A phenylalanine on a strand of CsgH, a curli-like amyloid fiber formation chaperone from an unclassified Rhizobium, offers its aromatic ring to two loops of a nanobody. CsgH is our target, and the nanobody (VHH) is our binder.

Target sequence: MNSRTLFGTTDDTRIKACGIAVLGTDWAEFSPFIQAADDFNGSFEIGVVKTSRSGTSQTRQTNRIHVGVFAGTQIRLDRPASVALQMKVMDETGKVVCHLAQSIELDAASNL

Starting binder: EVQLVESGGGLVQAGGSLRLSCVASGITISRAILAWYRQPPGNERDWVATIAFDGTKYADSVKGRFTVSRDNAKNTLYLQMNSLEPEDTATYYCWDLSHRIWGQGTLVTVSS

A model of the two together, with the target as the first chain:
Amino acid sequence: MNSRTLFGTTDDTRIKACGIAVLGTDWAEFSPFIQAADDFNGSFEIGVVKTSRSGTSQTRQTNRIHVGVFAGTQIRLDRPASVALQMKVMDETGKVVCHLAQSIELDAASNL
Amino acid sequence: EVQLVESGGGLVQAGGSLRLSCVASGITISRAILAWYRQPPGNERDWVATIAFDGTKYADSVKGRFTVSRDNAKNTLYLQMNSLEPEDTATYYCWDLSHRIWGQGTLVTVSS
């Protein structure tokens, strides 16, 4: 199986599950996900630092969450690479309700 | 068009087991983030479990009793429910996070 899920840490009951789903294809596809109560509003921020033979790149995205669900954000990275991932979910007051920080290694064989 | 169809609900005695199915069309479940929810009679929908690629997360009330799995060849999500209690009585729905689509639900009644 060429996929992996990195779950974030949450102690807030409004967040049911959060994290980054990783799919190993010709690319590595990173799909942040947040599953929250239907009335949740807030934002998420994801940061990705990729290091490979061709150099280092950084990506940061911020998206709003409306009506408790987010979908459709994807980050694709070439392989092989070392990847440092950071994600935060914040409510409307700026409280961090989910966070993730993890490094992963992507090899050239689409393994995760 | 995305469609989710639940089945496998029924009447079961407390302590019993039941397996629910959610057949998907219009999406590939191996690439989807899916969840099970349940709605007890007269109550709001409660989150039960999330499956994101190879990762699963469960509500505390069902940990150790319920298991989510996929059959990618049949494009089907399963919920295995063991050690059922009367409090598990509900209509069970599968949910696709990206498309925000619910199934029609399948009723599970657990008698004491």
């Amino acid at each position: 199986m060429n996929s992996r899920t990195l779950f974030g840490t949450t102690d807030d009951t409004r967040i049911k599950a959060c994290g980054i789903a990783v799919l190993g294809t010709d690319w590595a596809e990173f799909s942040p996900f947040i599953q929250a109560a239907d009335d949740f509003n807030g934002s998420f921020e994801i940061g990705v630092v990729k290091t490979s033979r061709s150099g280092t790149s950084q990506t940061r995205q911020t998206n709003r969450i409306h009506v408790g669900v987010f979908a459709g954000t994807q980050i694709r990275l070439d392989r092989p690479a070392s990847v440092a991932l950071q994600m935060k979910v914040m409510d409307e007051t700026g409280k961090v309700v989910c966070h993730l920080a993890q490094s992963i290694e992507l090899d050239a064989a689409s393994n995760l | 068009e995305v469609q989710l169809v639940e089945s496998g609900g029924g009447l079961v005695q407390a302590g019993g087991s039941l397996r629910l199915s959610c057949v998907a069309s219009g999406i590939t479940i191996s690439r989807a983030i899916l969840a099970w929810y349940r709605q007890p009679p007269g109550n709001e929908r409660d989150w039960v479990a999330t499956i994101a690629f190879d990762g699963t997360k469960y509500a505390d009330s069902v940990k150790g009793r319920f298991t989510v799995s996929r059959d990618n060849a049949k494009n089907t999500l399963y919920l295995q429910m063991n050690s059922l209690e009367p409090e598990d009585t509900a209509t069970y729905y599968c949910w696709d996070l990206s498309h925000r689509i619910w199934g029609q639900g399948t009723l599970v009644t657990v008698s004491s």

All structures here are computed, and each substitution's effect is inferred from the predicted interface, with nothing measured. Each mutant is built from and compared with the incumbent, the best design so far. Numbering is sequential along each chain, and residues are the binder's unless assigned to the target.

## Mutant 1: S98H and R100F

Is the S98H/R100F mutant a tighter or looser binder than the starting design?

Prediction: Far looser. In the starting CDR3, S98 only grazes target A71, while R100 hydrogen-bonds to the backbone of target V69. A phenylalanine side chain cannot make such a bond, but the mutant has no reliable pose, and either substitution could be responsible.

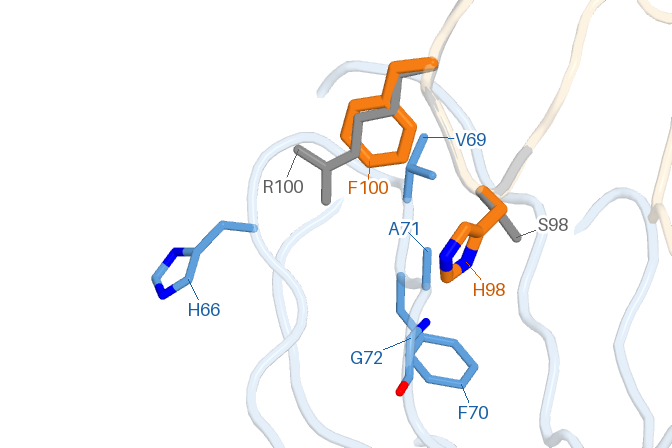
S98H and R100F are overlaid on the incumbent's pose near target V69 and A71, with old side chains gray, new ones orange and target residues blue. In every panel, a dashed line is a polar contact in that particular model; the text follows the consensus of the predictions, so the two can differ.

## Mutant 2: F53H and S98L

How does F53H/S98L fare against the incumbent?

Prediction: Much worse. F53, in CDR2, rests against target S3, A21 and V22. The more polar histidine may suit this largely nonpolar patch poorly, though the docking is uncertain and S98L could contribute.

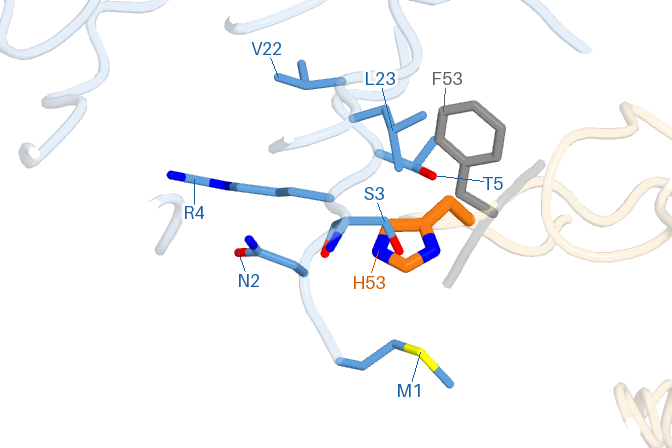
F53H is overlaid on the incumbent's pose near target S3, V22 and L23.

## Mutant 3: G55A

Does G55A make a better binder?

Prediction: No, a far poorer one. G55, in CDR2, makes a backbone hydrogen bond to target T5. The mutant cannot be placed confidently, so perhaps the loop needs glycine's small size or backbone freedom.

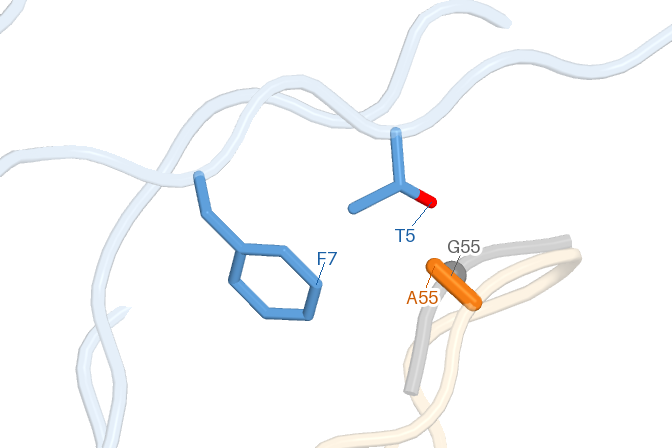
G55A is shown beside target T5 and F7.

## Mutant 4: F53N

Does F53N affect binding?

Prediction: Binding weakens sharply. Asparagine puts a small polar amide where a ring meets target S3, A21 and V22. No dependable pose emerges, but lost nonpolar packing is a plausible cause.

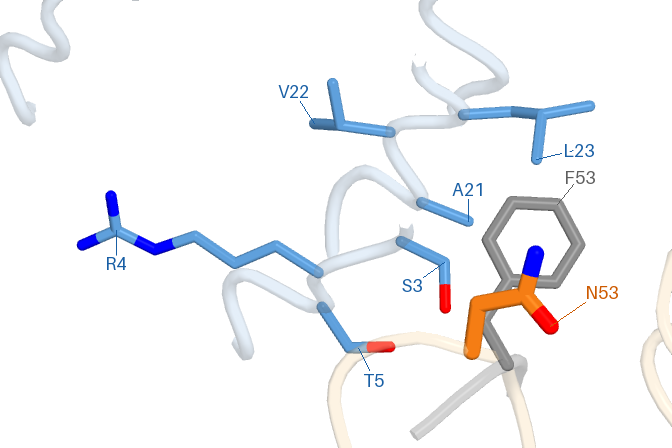
F53N is overlaid on the incumbent's pose near target S3, A21 and V22.

## Mutant 5: F53N and S98L

Does F53N/S98L gain or lose affinity?

Prediction: It loses a great deal. Leucine near target A71 fails to rescue the missing ring, and the pose remains uncertain. Since F53N alone fares so badly, we learn little about S98L.

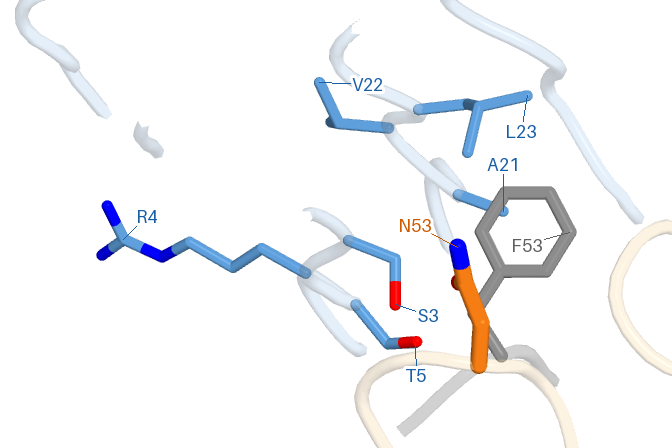
F53N is superimposed on the incumbent's pose beside target S3, A21 and V22.

## Mutant 6: R31Y and L97V

Is R31Y/L97V tighter or looser than the incumbent?

Prediction: Much looser. R31, in CDR1, brushes target L23, and L97, in CDR3, leans on target V69. The shorter valine may fall short of that contact, but these paired substitutions give no trustworthy structure and cannot be separated.

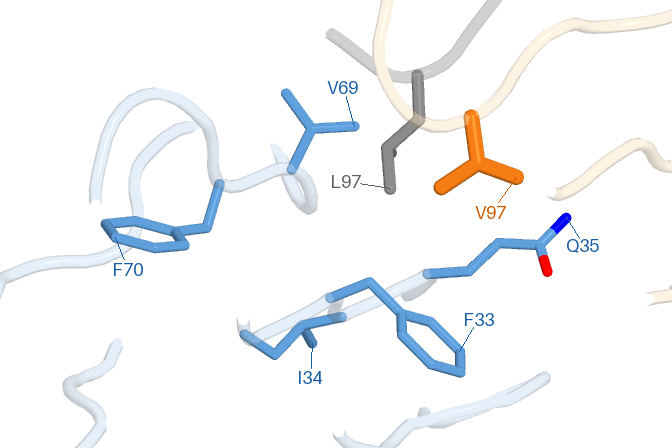
L97V is shown with target F33, Q35 and V69.

## Mutant 7: T50N and S98V

How does T50N/S98V compare with the incumbent?

Prediction: It fares far worse. Framework T50 touches target A17 and hydrogen-bonds to target Q35. Asparagine is also polar, but its shape may not fit here. The pose is unresolved, and valine near target A71 may share the blame.

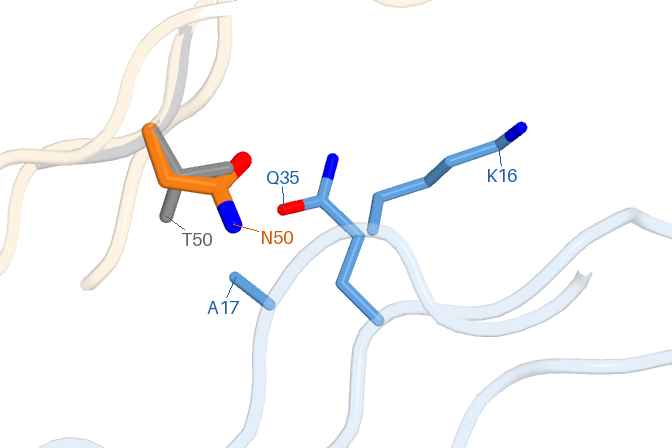
T50N is overlaid on the incumbent's pose near target K16, A17 and Q35.

## Mutant 8: A52V and S98K

Is A52V/S98K a better binder than the incumbent?

Prediction: Yes, and both substitutions carry forward. In CDR2, V52 keeps alanine's backbone hydrogen bond to target T5 and its contact with target F33, while adding packing against target T5 and F7. K98 finds no steady partner, which suggests, without isolating it, that valine helps by filling space.

The surroundings shift too. I33 gains target V69, L97 moves from target V69 to G68, and R100 forms a salt bridge with target D39. F53 loses target V22, and G55 loses its bond to target T5.

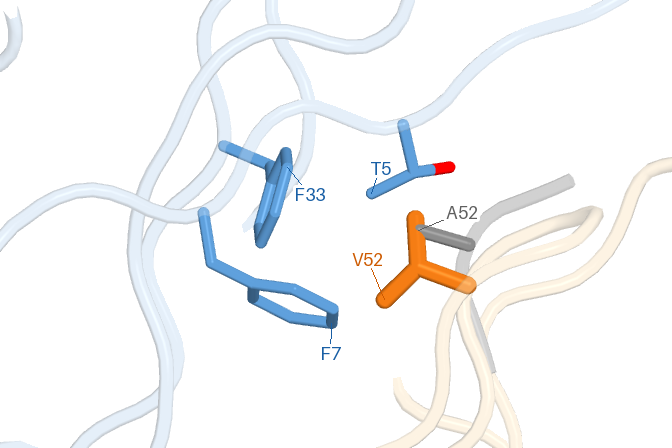
A52V is shown with target T5, F7 and F33.

## Mutant 9: D54S

Does D54S change how well the nanobody binds?

Prediction: It doesn't appear to, and the incumbent stays. D54, in CDR2, lies against target R4 and hydrogen-bonds to the backbone and side chain of target T5, whereas serine merely skims target S3 and T5. The contacts do not explain the tie, although polar bonds can be worth little when water competes for them.

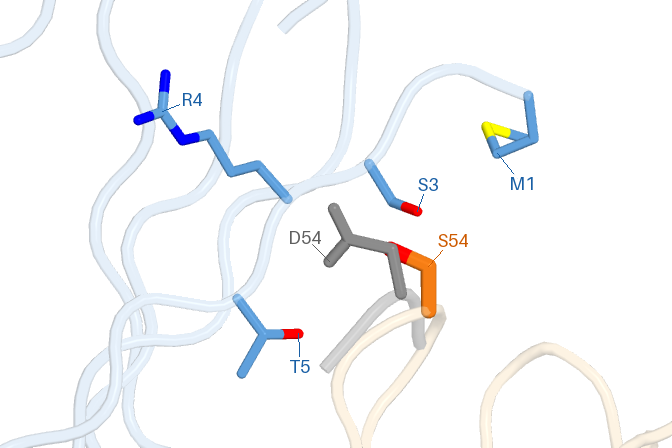
D54S is shown with target S3, R4 and T5.

## Mutant 10: F53K and R100N

Is affinity gained or lost with F53K/R100N?

Prediction: Much is lost. Lysine replaces the ring against target S3, A21 and L23 with a charged chain, and neutral asparagine cannot keep R100's salt bridge to target D39. Either could matter, and no credible pose is found.

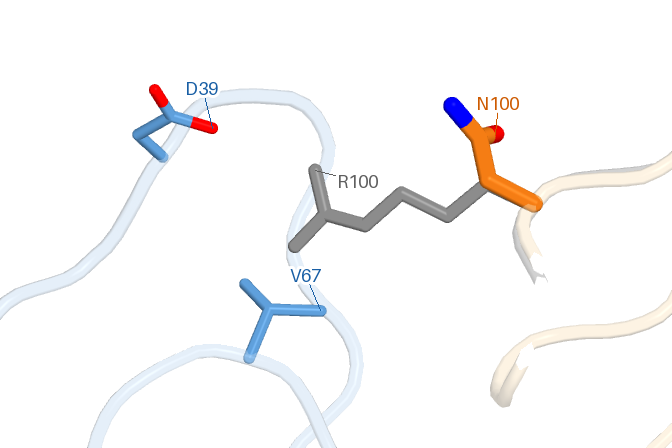
R100N is overlaid on the incumbent's pose near target D39 and V67.

## Mutant 11: I33E and G55A

Does I33E/G55A bind more tightly or more loosely?

Prediction: Far more loosely. I33, in CDR1, nestles against target F33 and V69, where burying a charge is probably costly. However, the placement is uncertain, and G55A alone already harms the starting design.

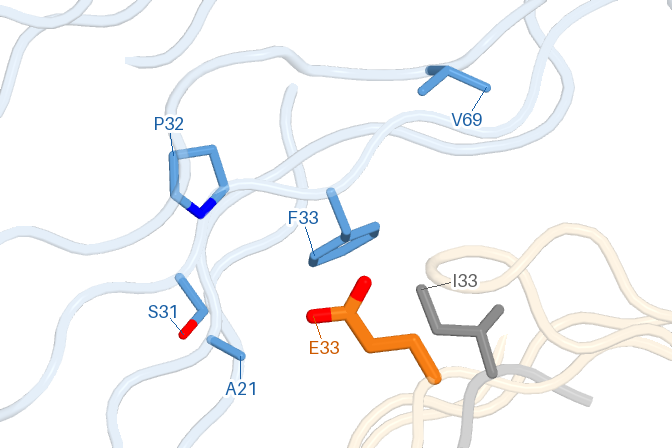
I33E is shown with target A21, F33 and V69.

## Mutant 12: G55I

How does G55I fare?

Prediction: Far worse. The incumbent's G55 only brushes target T5 and F7, and the mutant has no reliable pose. Branched isoleucine may restrict a backbone that needs glycine's freedom.

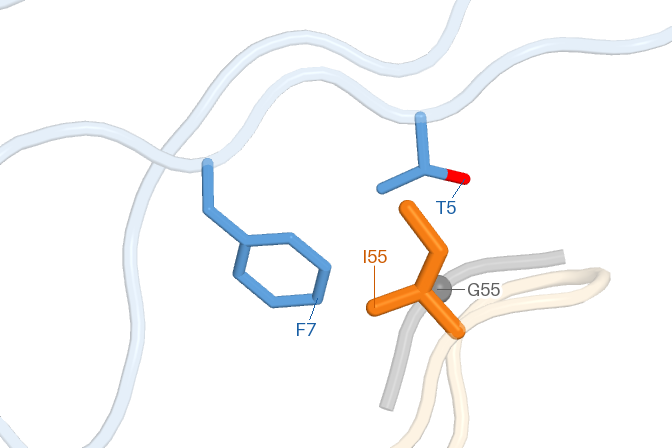
G55I is shown beside target T5 and F7.

## Mutant 13: K57F

Does K57F improve on the incumbent?

Prediction: No, it is a much poorer binder. K57, in CDR2, lies along target F7 and A17 and hydrogen-bonds to the backbone of target K16. Phenylalanine lacks lysine's flexibility and polar tip, which may explain why the mutant docks unconvincingly.

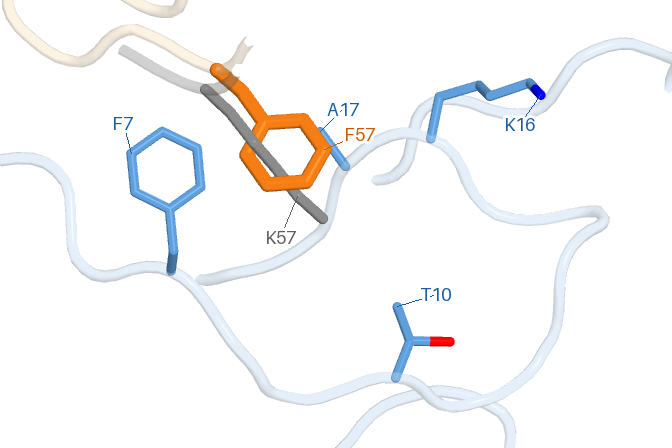
K57F is shown with target F7, K16 and A17.

## Mutant 14: F53L and G55L

Do F53L and G55L together affect binding?

Prediction: Binding weakens greatly. One leucine replaces the ring on target S3, A21 and L23, and the other adds bulk near target T5 and F7. The pose is unresolved, and losing glycine may be enough, so F53L cannot be judged separately.

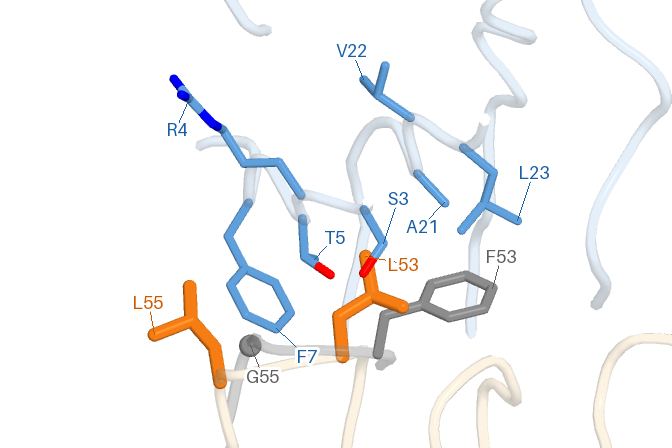
F53L and G55L are shown with target S3, T5, F7, A21 and L23.

## Mutant 15: F53Y

Does F53Y gain or lose affinity?

Prediction: It gains affinity and becomes the incumbent. Tyrosine keeps the ring against target S3, A21 and L23, while R100 loses its salt bridge to target D39. The added hydroxyl shows no new hydrogen bond, so the contacts leave the gain unexplained.

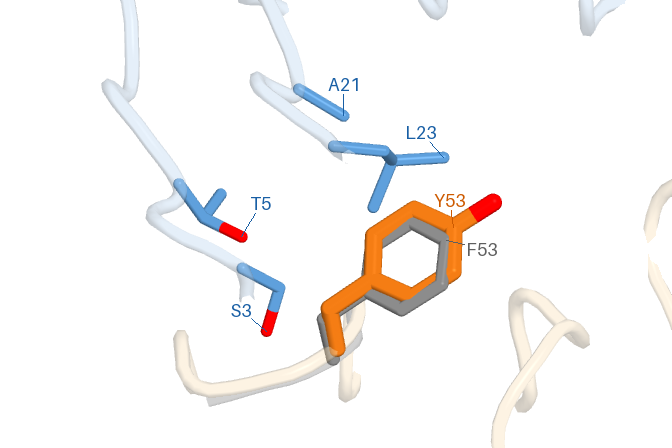
F53Y is shown with target S3, A21 and L23.

## Mutant 16: V52A

Is V52A tighter or looser than the incumbent?

Prediction: Looser. Alanine retains the backbone bond and the contact with target F33, but gives up packing on target T5 and F7, while L97 leaves target Q35. Gains elsewhere do not compensate: R31 pairs with target E29, Y53 reaches target V22, and G55 bonds to target T5 again. This reversion isolates valine's benefit, which probably comes from its extra methyl groups.

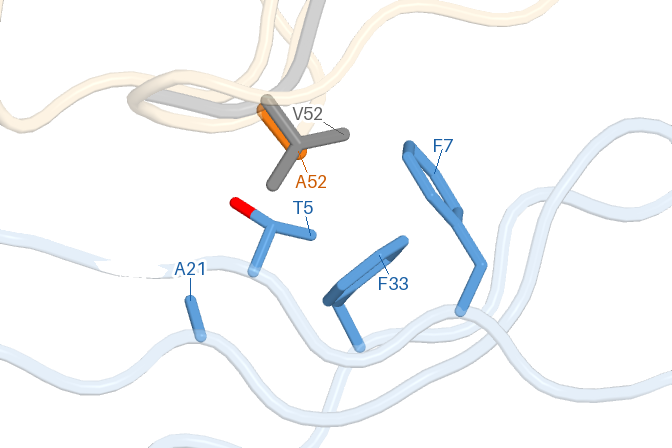
V52A is shown with target T5, F7 and F33.

## Mutant 17: T50S

How does T50S fare against the incumbent?

Prediction: Worse. Serine preserves the hydrogen bond to target Q35 but loses threonine's packing against target A17 and Q35. W95, in CDR3, also loses contact with that glutamine. Threonine's methyl group thus seems to matter.

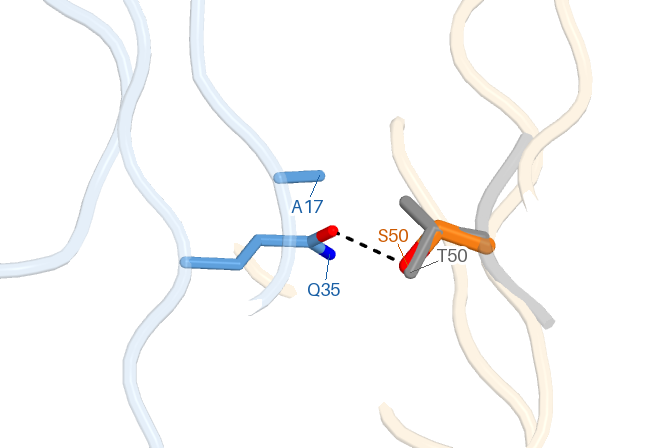
T50S is shown with target A17 and Q35.

## Mutant 18: G55M

Is G55M a better binder than the incumbent?

Prediction: No, a far poorer one. Methionine presses against target T5 and F7, which glycine only grazes, while W95 loses target Q35. Added contact need not help: as with alanine and isoleucine, a side chain here may strain or crowd the loop.

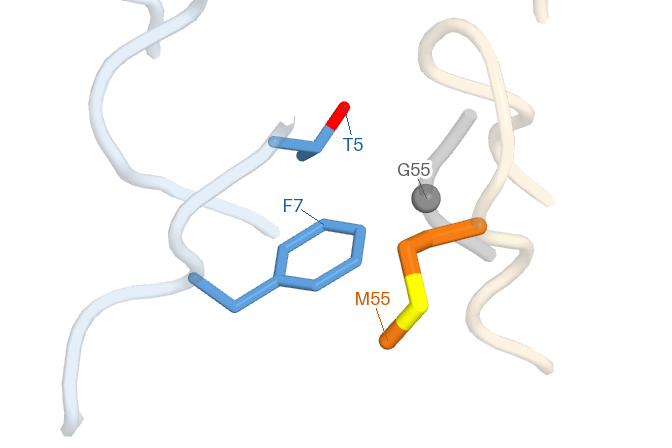
G55M is shown beside target T5 and F7.

## The design and its target

The best design overall is mutant 15, carrying A52V, F53Y and S98K. It is predicted to bind far better than the start, with moderate confidence in its modelled interface.

Final binder: EVQLVESGGGLVQAGGSLRLSCVASGITISRAILAWYRQPPGNERDWVATIVYDGTKYADSVKGRFTVSRDNAKNTLYLQMNSLEPEDTATYYCWDLKHRIWGQGTLVTVSS

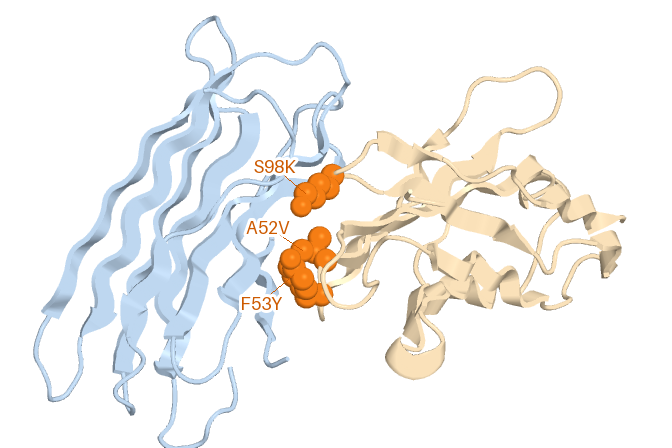
The final complex shows the target in pale blue and the binder in pale orange, with A52V, F53Y and S98K as orange spheres.

The predictions favor a CDR2 fitted closely to the target's strands: valine at 52 against target T5, F7 and F33; an aromatic ring at 53, preferably tyrosine, against target S3, A21 and L23; glycine at 55; and lysine at 57, combining packing with a bond to the backbone of target K16. They also favor threonine at 50, which joins Y37, W95 and L97 around target Q35. Nonpolar side chains at 33 and 97 look suitable, though neither position is tested alone.

The bonds of D54 and the salt bridge of R100 appear dispensable, and K98 has no demonstrated benefit of its own. The predictions argue against shrinking 50 or 52, placing a small polar residue at 53 or phenylalanine at 57, and every replacement tried for G55.